Scientist: A tyrosine near the C-terminus of this acyl carrier protein from Rhizosoleniaceae sits among the heavy-chain loops of our antibody Fv.

The target is: MSLILQEVQEILSYQFSLKKTEIQPETKFELELGADSRDLLELMAAFEITFDIEIEYEDVVHIITVQDAIDYIEKKKIARDDLYKNLG

The starting binder is: VH: EVQLVQSGAEVKKPGDSLKISCKGSGYSLSMFYVGWVRQKPGKGLEWMGIIDSGNSDARYSPSSLGQVSISVDKSISTAYLQWSSLKASDTAMYYCARVILGVDDSGGNKIRLYWGQGTLVTVSS VL: QSVLTQPPSVSAAPGQKVTISCSGSNSNIGSNYVSWYQQLPETAPKLLIYENNKRPSGIPDRFSGSKSGTSATLGITGLQTGDEADYYCGTLDSSLGGMVFGTGTKVTVL

Co-folded model of the target and the binder:
């Protein structure tokens, strides 16, 4: 289980009052957790702060499952880390 | 929600050493990048450098390289800025900041800062 | 080292609009996203605008940002006395490999 999955489970457990074991990679935000558009915006803001990444709101339409969020977060972290290597 | 608390103001003499701190709190991954910015009296903001808190890799602006040391103790979520020998020209307000970096799909770079309250360092003879 | 150029000061009466320019180059504003910071008297800077035109939570919509070419602009409508502050643009400079700030603009409410 990745550190990203663990942190995502922590955030979702808090926001939806769920046990972490109820949150799996295949879990769908809207269909299974009942997330509305406000919930999704709050989640994206929480992910940005927690993972020190920047989330493009036009990409949110592609984030359906917990695994989709994990994959997106990892992609953004890799790009950010590459940028950091060029800073002085 | 992001909280950076810096150590208190310092009054020093030229030649003194100094280590000031910047303590963060939040989720376990929230302290990945900490930047330092100085503001000399009556002047603007000047970037000093940044550290990856996960691996302690520090990067310095040209004016700061060899002049200060940036470090982190991730066990207590604290970053440090340190001088071995202060000069009067080091008198300034020093801010730490949580740095958020991003890159868009076209390669455009993004940066934004969430600032600590600052530490005033006064170096006088 | 490299700086972004801002006017030293702007002023207007309460309720009016001011704009603050931030002039850079292809290696900074021309290629990268701009953030803006408000520094109220004797306080730390605060994030006001990021990614050229986005507002963080808690920043009213009378603050706006835009970017065109190698220049960025901060707009403040409905000017209030609480807006008296120094304002700084900031961005990454790809040739220097670091962050650069504007020279700062003092806003005065008449």
């Amino acid at each position: 289980m990745s550190l990203i999955l663990q942190e995502v489970q922590e955030i979702l457990s808090y926001q939806f009052s769920l046990k972490k074991t109820e949150i799996q990679p295949e879990t769908k935000f809207e269909l299974e957790l009942g997330a509305d558009s406000r919930d999704l915006l709050e989640l994206m803001a929480a992910f940005e702060i927690t993972f020190d990444i920047e989330i493009e709101y036009e990409d949110v339409v592609h984030i359906i499952t917990v695994q989709d969020a994990i994959d997106y977060i990892e992609k953004k972290k890799i790009a950010r880390d590459d940028l950091y290597k060029n800073l002085g | 929600e992001v909280q950076l608390v810096q150590s208190g103001a310092e009054v020093k003499k030229p030649g003194d050493s100094l280590k000031i701190s910047c303590k963060g709190s939040g989720y376990s991954l929230s302290m990945f990048y900490v930047g330092w910015v100085r503001q000399k009296p009556g002047k603007g903001l000047e970037w000093m450098g940044i550290i990856d808190s996960g691996n302690s890799d520090a990067r310095y602006s040209p004016s700061s390289l060899g002049q200060v040391s940036i470090s982190v103790d991730k066990s207590i979520s604290t970053a440090y800025l340190q001088w071995s020998s202060l000069k009067a020209s080091d008198t300034a307000m020093y801010y730490c900041a949580r740095v958020i970096l991003g890159v868009d799909d076209s390669g455009g770079n993004k940066i934004r800062l969430y600032w600590g309250q600052g530490t005033l360092v006064t170096v006088s003879s | 080292q490299s700086v972004l150029t801002q006017p030293p000061s702007v002023s207007a009466a309460p309720g009016q609009k001011v704009t603050i320019s931030c002039s850079g180059s292809n290696s900074n504003i021309g290629s990268n996203y701009v953030s803006w910071y408000q520094q109220l008297p004797e306080t730390a800077p605060k994030l006001l605008i990021y990614e050229n035109n986005k507002r963080p939570s808690g920043i009213p919509d009378r603050f706006s940002g835009s970017k065109s070419g190698t220049s960025a602009t901060l707009g403040i409508t409905g000017l209030q006395t609480g807006d008296e502050a120094d304002y700084y643009c900031g961005t990454l400079d790809s040739s220097l490999g670091g962050m650069v700030f504007g020279t700062g603009t003092k806003v005065t409410v008449l």

Colleague: That is target Tyr84. Numbering runs sequentially along each chain, with HC and LC marking the binder's heavy and light chains. All the complexes are modelled, so structures and outcomes are predictions rather than measurements.

Scientist: What does HC Arg59→Tyr do in CDR-H2?

Colleague: Computed binding goes down sharply. The arginine lies against target Tyr84, Lys85, Leu87 and Gly88, hydrogen-bonding to the backbones of Lys85 and Leu87. Tyrosine yields no reliable pose, perhaps because it cannot reproduce that flexible reach.

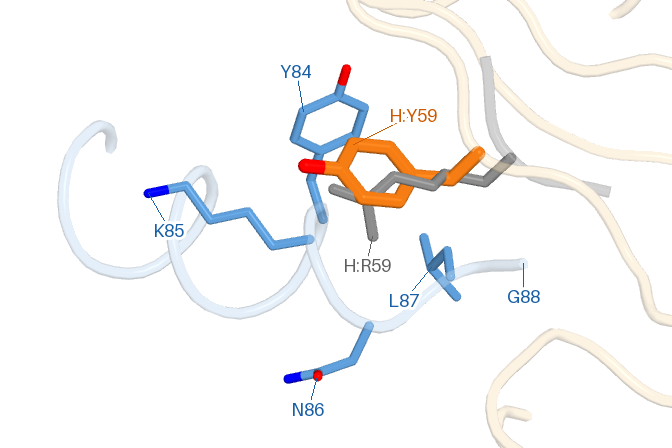
HC Arg59→Tyr, with the old side chain gray, the new one orange and target Tyr84 through Gly88 blue. The close-ups each come from a single predicted structure, whose polar contacts are dashed; the discussion ignores those that don't recur across predictions.

Scientist: And HC Arg59→Phe?

Colleague: It comes out far behind the start in the prediction, and its placement is also uncertain. Both results suggest that the target's tail prefers a long, positive hydrogen-bond donor to a ring. Arginine stays.

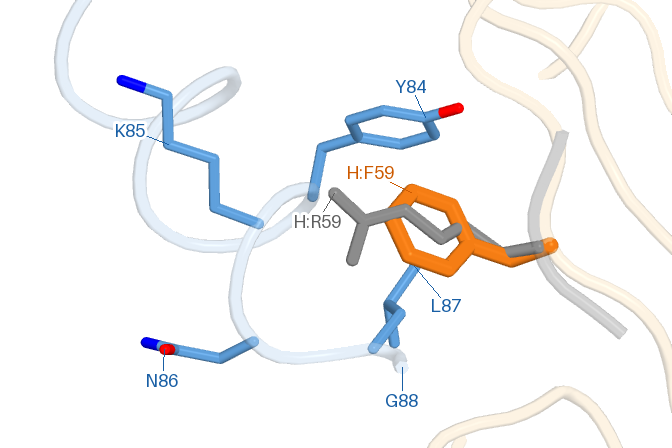
HC Arg59→Phe beside target Tyr84 through Gly88.

Scientist: How about HC Tyr33→Gln in CDR-H1?

Colleague: Computed binding hardly moves, so tyrosine remains. Glutamine still rests against target Arg80 and Tyr84 but loses the hydrogen bond to target Asp81, which now has the like-charged HC Asp52 nearby. The packing may matter more than that bond.

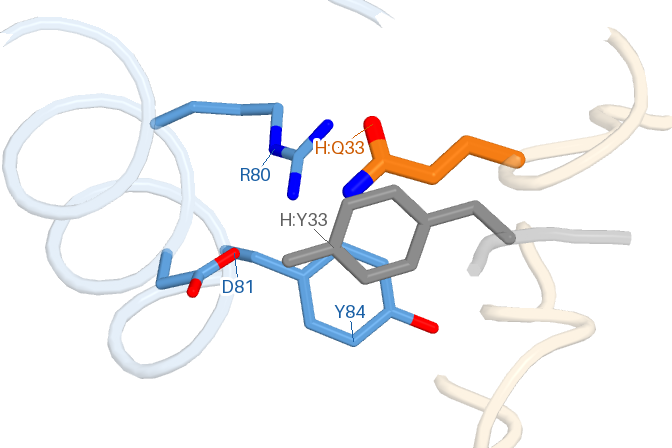
HC Tyr33→Gln with target Arg80, Asp81 and Tyr84.

Scientist: What happens with HC Leu101→Gln in CDR-H3?

Colleague: The modelled interaction gets much weaker, and leucine is retained. It nestles against target Arg80, Leu83 and Tyr84, whereas the glutamine candidate cannot be placed with confidence. A polar amide probably suits this greasy patch poorly.

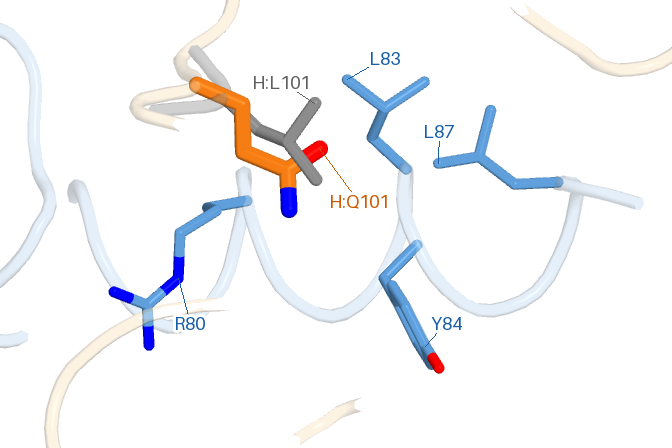
HC Leu101→Gln laid onto the earlier pose, with target Arg80, Leu83, Tyr84 and Leu87.

Scientist: And HC Ile50→Trp in CDR-H2?

Colleague: It comes out ahead in the prediction and becomes the current lead. Both side chains touch target Tyr84 and Leu87, but the broad indole may cover them more fully. HC Arg59 moves its hydrogen bonding from the backbones of target Lys85 and Leu87 to that of Tyr84. Meanwhile, HC Phe32 gains contact with target Arg80, and LC Leu92 with target Leu87.

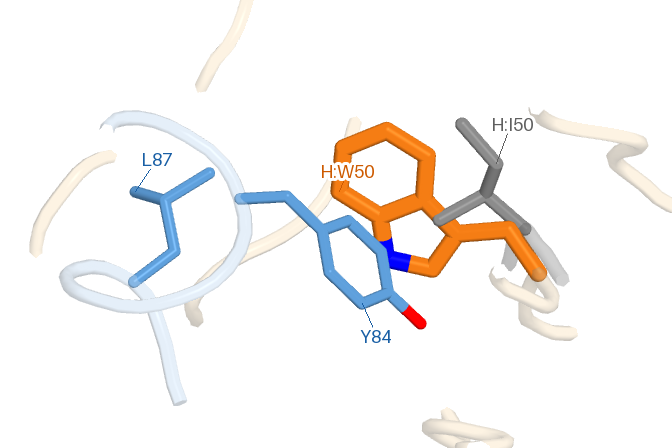
HC Ile50→Trp with target Tyr84 and Leu87.

Scientist: What about LC Glu51→His in CDR-L2?

Colleague: The prediction is level with the current lead, so it is not adopted. Histidine replaces a like-charge approach to target Glu54 with a hydrogen bond, but HC Lys110 loses its salt bridge to that same residue. The effects may cancel.

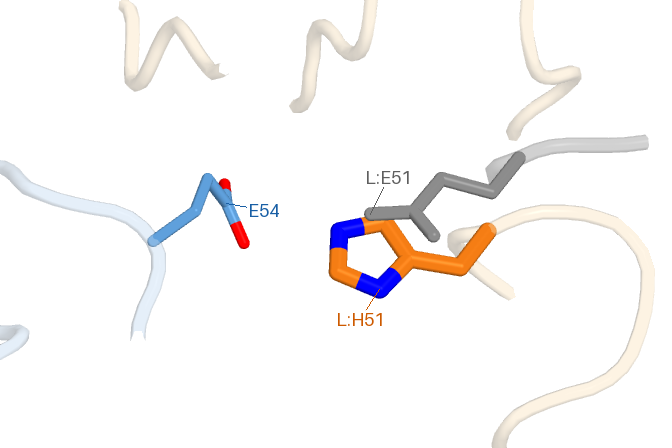
LC Glu51→His beside target Glu54.

Scientist: How does HC Asp52→Gln/Lys110→Ser fare?

Colleague: The pair is predicted to stabilize the complex and is carried forward. In CDR-H2, glutamine keeps the aspartate's contact with target Tyr84. In CDR-H3, serine gives up salt bridges to target Glu54 and Glu56 and only grazes Glu54 and Leu83. HC Val103 gains a backbone hydrogen bond to target Lys76 and contact with Ala79, although HC Asp105 nears the like-charged target Asp59. The loop may settle better overall, but neither mutation can be credited alone.

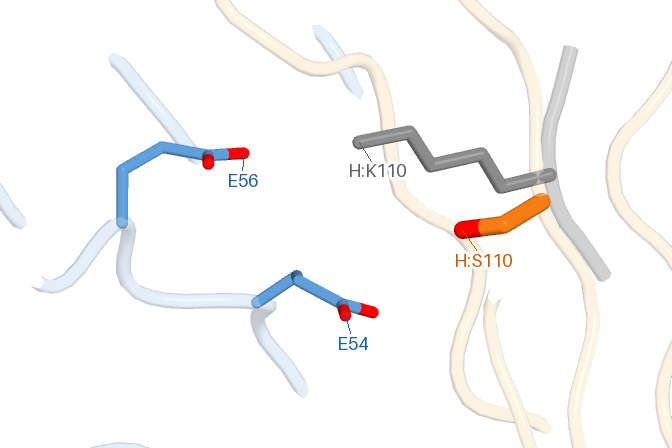
HC Lys110→Ser with target Glu54 and Glu56.

Scientist: What does HC Tyr33→Phe do?

Colleague: Computed binding holds steady, and the current lead stands. The ring still meets target Arg80 and Tyr84. Losing the hydroxyl removes a hydrogen bond to target Asp81, but HC Gln52 forms one, possibly compensating.

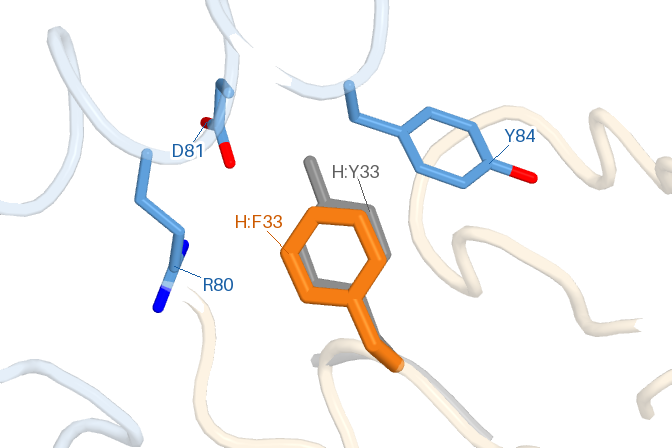
HC Tyr33→Phe with target Arg80, Asp81 and Tyr84.

Scientist: And its neighbour, HC Phe32→His?

Colleague: The modelled interaction is about as strong, so phenylalanine stays. Histidine preserves the backbone hydrogen bond to target Asp52 and the packing against Asp52 and Arg80. Contact with target Phe51 disappears, as does that between LC Tyr50 and target Glu54, apparently at little cost.

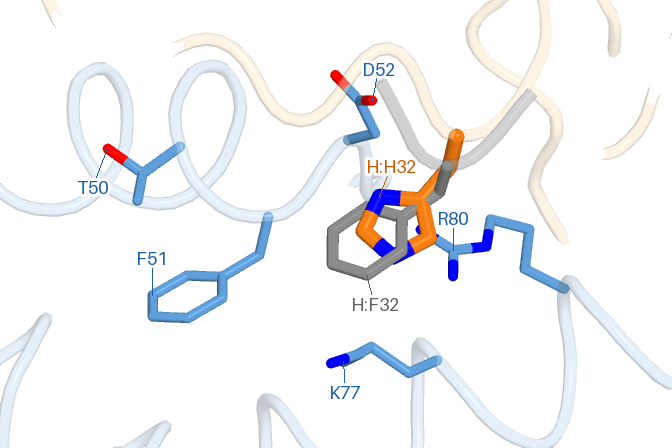
HC Phe32→His near target Phe51, Asp52 and Arg80.

Scientist: What about LC Glu51→His on the current lead?

Colleague: Computed binding goes up, and the mutation is kept. The glutamate sits near target Glu54 and Glu56, acid beside acid. Histidine instead hydrogen-bonds to target Glu54, which also gains contact with HC Ile100. With HC Lys110 already replaced, its salt bridge is no longer there to lose, which may explain the different outcome.

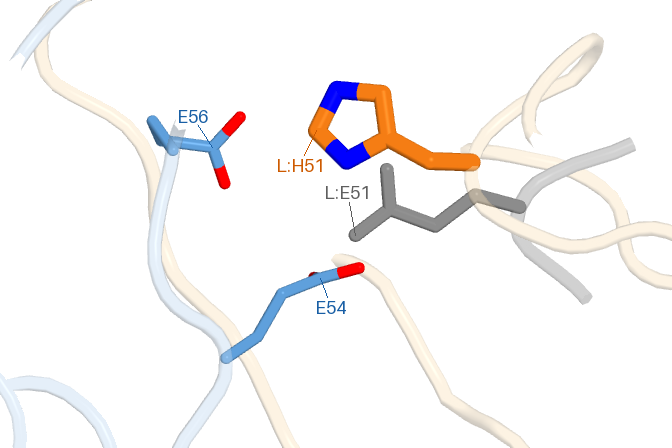
LC Glu51→His with target Glu54 and Glu56.

Scientist: And HC Tyr33→Phe in this background?

Colleague: It makes no appreciable difference to the prediction and is left out. Packing against target Arg80 and Tyr84 persists, while the bond to target Asp81 goes, along with one from HC Ser30 to the backbone of target Thr50. The hydroxyl seems dispensable.

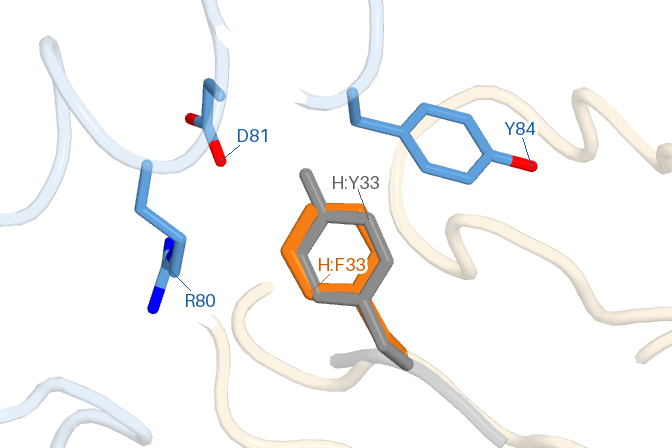
HC Tyr33→Phe beside target Arg80, Asp81 and Tyr84.

Scientist: How about LC Gly97→Ser in CDR-L3?

Colleague: It is computed to be roughly neutral, so glycine remains. Glycine just brushes target Leu87, and serine brushes Leu87 and Gly88, probably too lightly to matter.

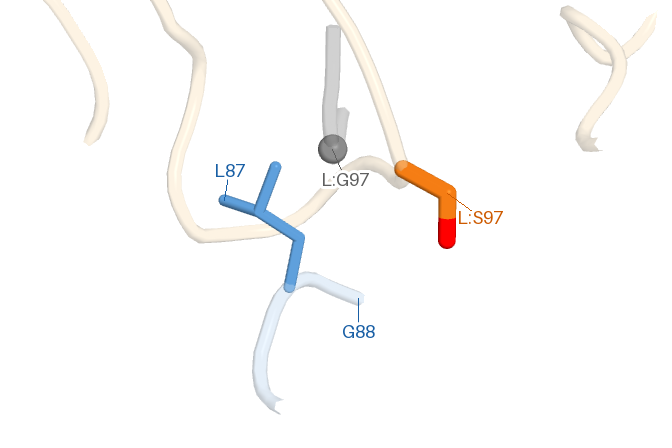
LC Gly97→Ser near target Leu87 and Gly88.

Scientist: What happens with HC Arg98→Phe, at the base of CDR-H3?

Colleague: The modelled interaction gets stronger, making this the current lead. Arginine offers a salt bridge to target Asp52 and a hydrogen bond to the backbone of target Ile49. Phenylalanine lies against both instead, and HC Tyr33 gains a backbone hydrogen bond to target Asp52. That fit seems to outweigh the losses, which include a backbone hydrogen bond between HC Gln52 and target Tyr84.

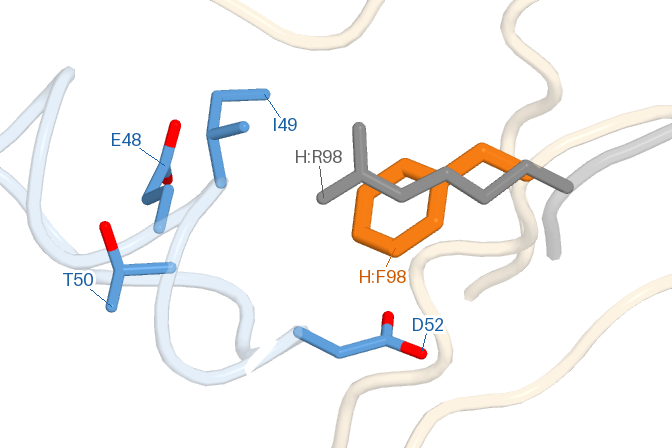
HC Arg98→Phe with target Glu48, Ile49, Thr50 and Asp52.

Scientist: And LC Leu92→Asn in CDR-L3?

Colleague: It is computed to be strongly unfavorable and is dropped. Leucine only skims target Leu83 and Leu87. Asparagine hydrogen-bonds to target Asp82, but the binder shifts, and HC Ile100, Val103 and Asp104 lose their packing against target Ile53, Leu83 and Glu56, respectively. The new bond apparently cannot repay the disturbance to CDR-H3.

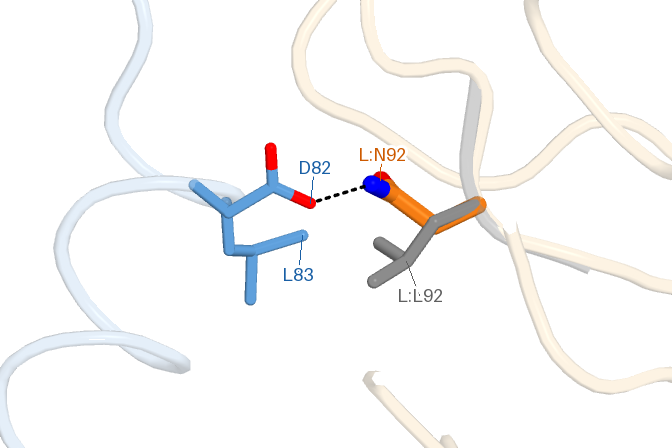
LC Leu92→Asn, with the old binder laid onto the new pose, near target Asp82 and Leu83.

Scientist: What does HC Arg112→Pro do in CDR-H3?

Colleague: It is predicted to destabilize the complex severely, so arginine stays. Arginine forms salt bridges with target Glu48 and Glu54. Proline has no charge and may distort the loop, though no dependable pose emerges to confirm this.

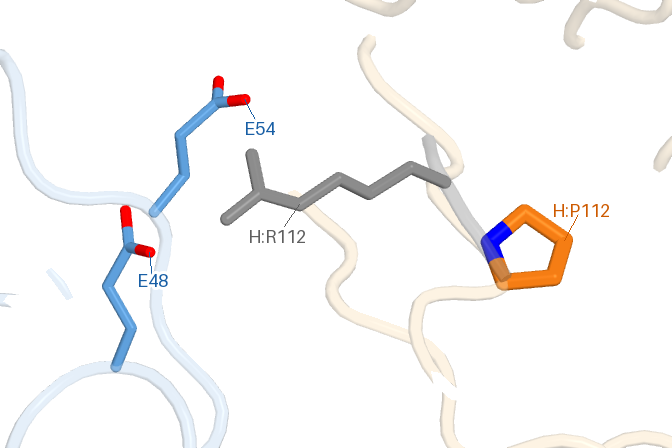
HC Arg112→Pro laid onto the earlier pose, with target Glu48 and Glu54.

Scientist: Which candidate is best overall?

Colleague: The one carrying HC Ile50→Trp/Asp52→Gln/Arg98→Phe/Lys110→Ser and LC Glu51→His. It comes out far ahead of the start in the prediction, with a confidently modelled interface.

Its sequence is: VH: EVQLVQSGAEVKKPGDSLKISCKGSGYSLSMFYVGWVRQKPGKGLEWMGWIQSGNSDARYSPSSLGQVSISVDKSISTAYLQWSSLKASDTAMYYCAFVILGVDDSGGNSIRLYWGQGTLVTVSS VL: QSVLTQPPSVSAAPGQKVTISCSGSNSNIGSNYVSWYQQLPETAPKLLIYHNNKRPSGIPDRFSGSKSGTSATLGITGLQTGDEADYYCGTLDSSLGGMVFGTGTKVTVL

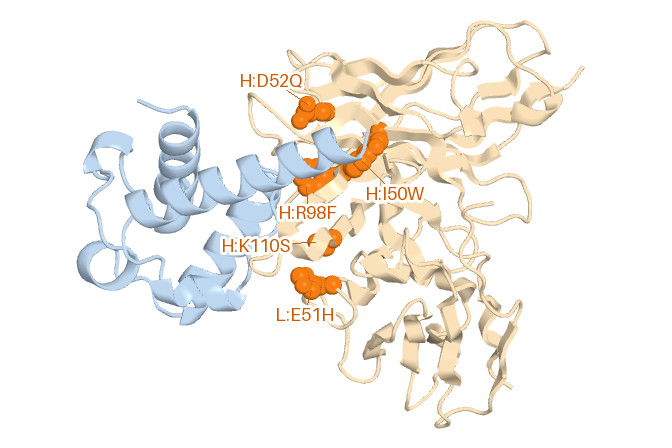
The final complex, with the target pale blue, the binder pale orange and side chains differing from the start as orange spheres.

Scientist: So what does this target want from a binder?

Colleague: The predictions favor hydrophobic cover over target Leu83, Tyr84 and Leu87, supplied by HC Trp50 and Leu101, with HC Arg59 bonding to the nearby backbone. They also favor an aromatic ring at HC 98 against target Ile49 and Asp52. Around target Glu54, they favor the positive HC Arg112 and, with HC Gln52 and Ser110 in place, histidine over an acid at LC 51. HC 32, HC 33 and LC 97 tolerate the mutations tried. The predictions argue against aromatic rings at HC 59, polar amides at HC 101 or LC 92, and proline at HC 112.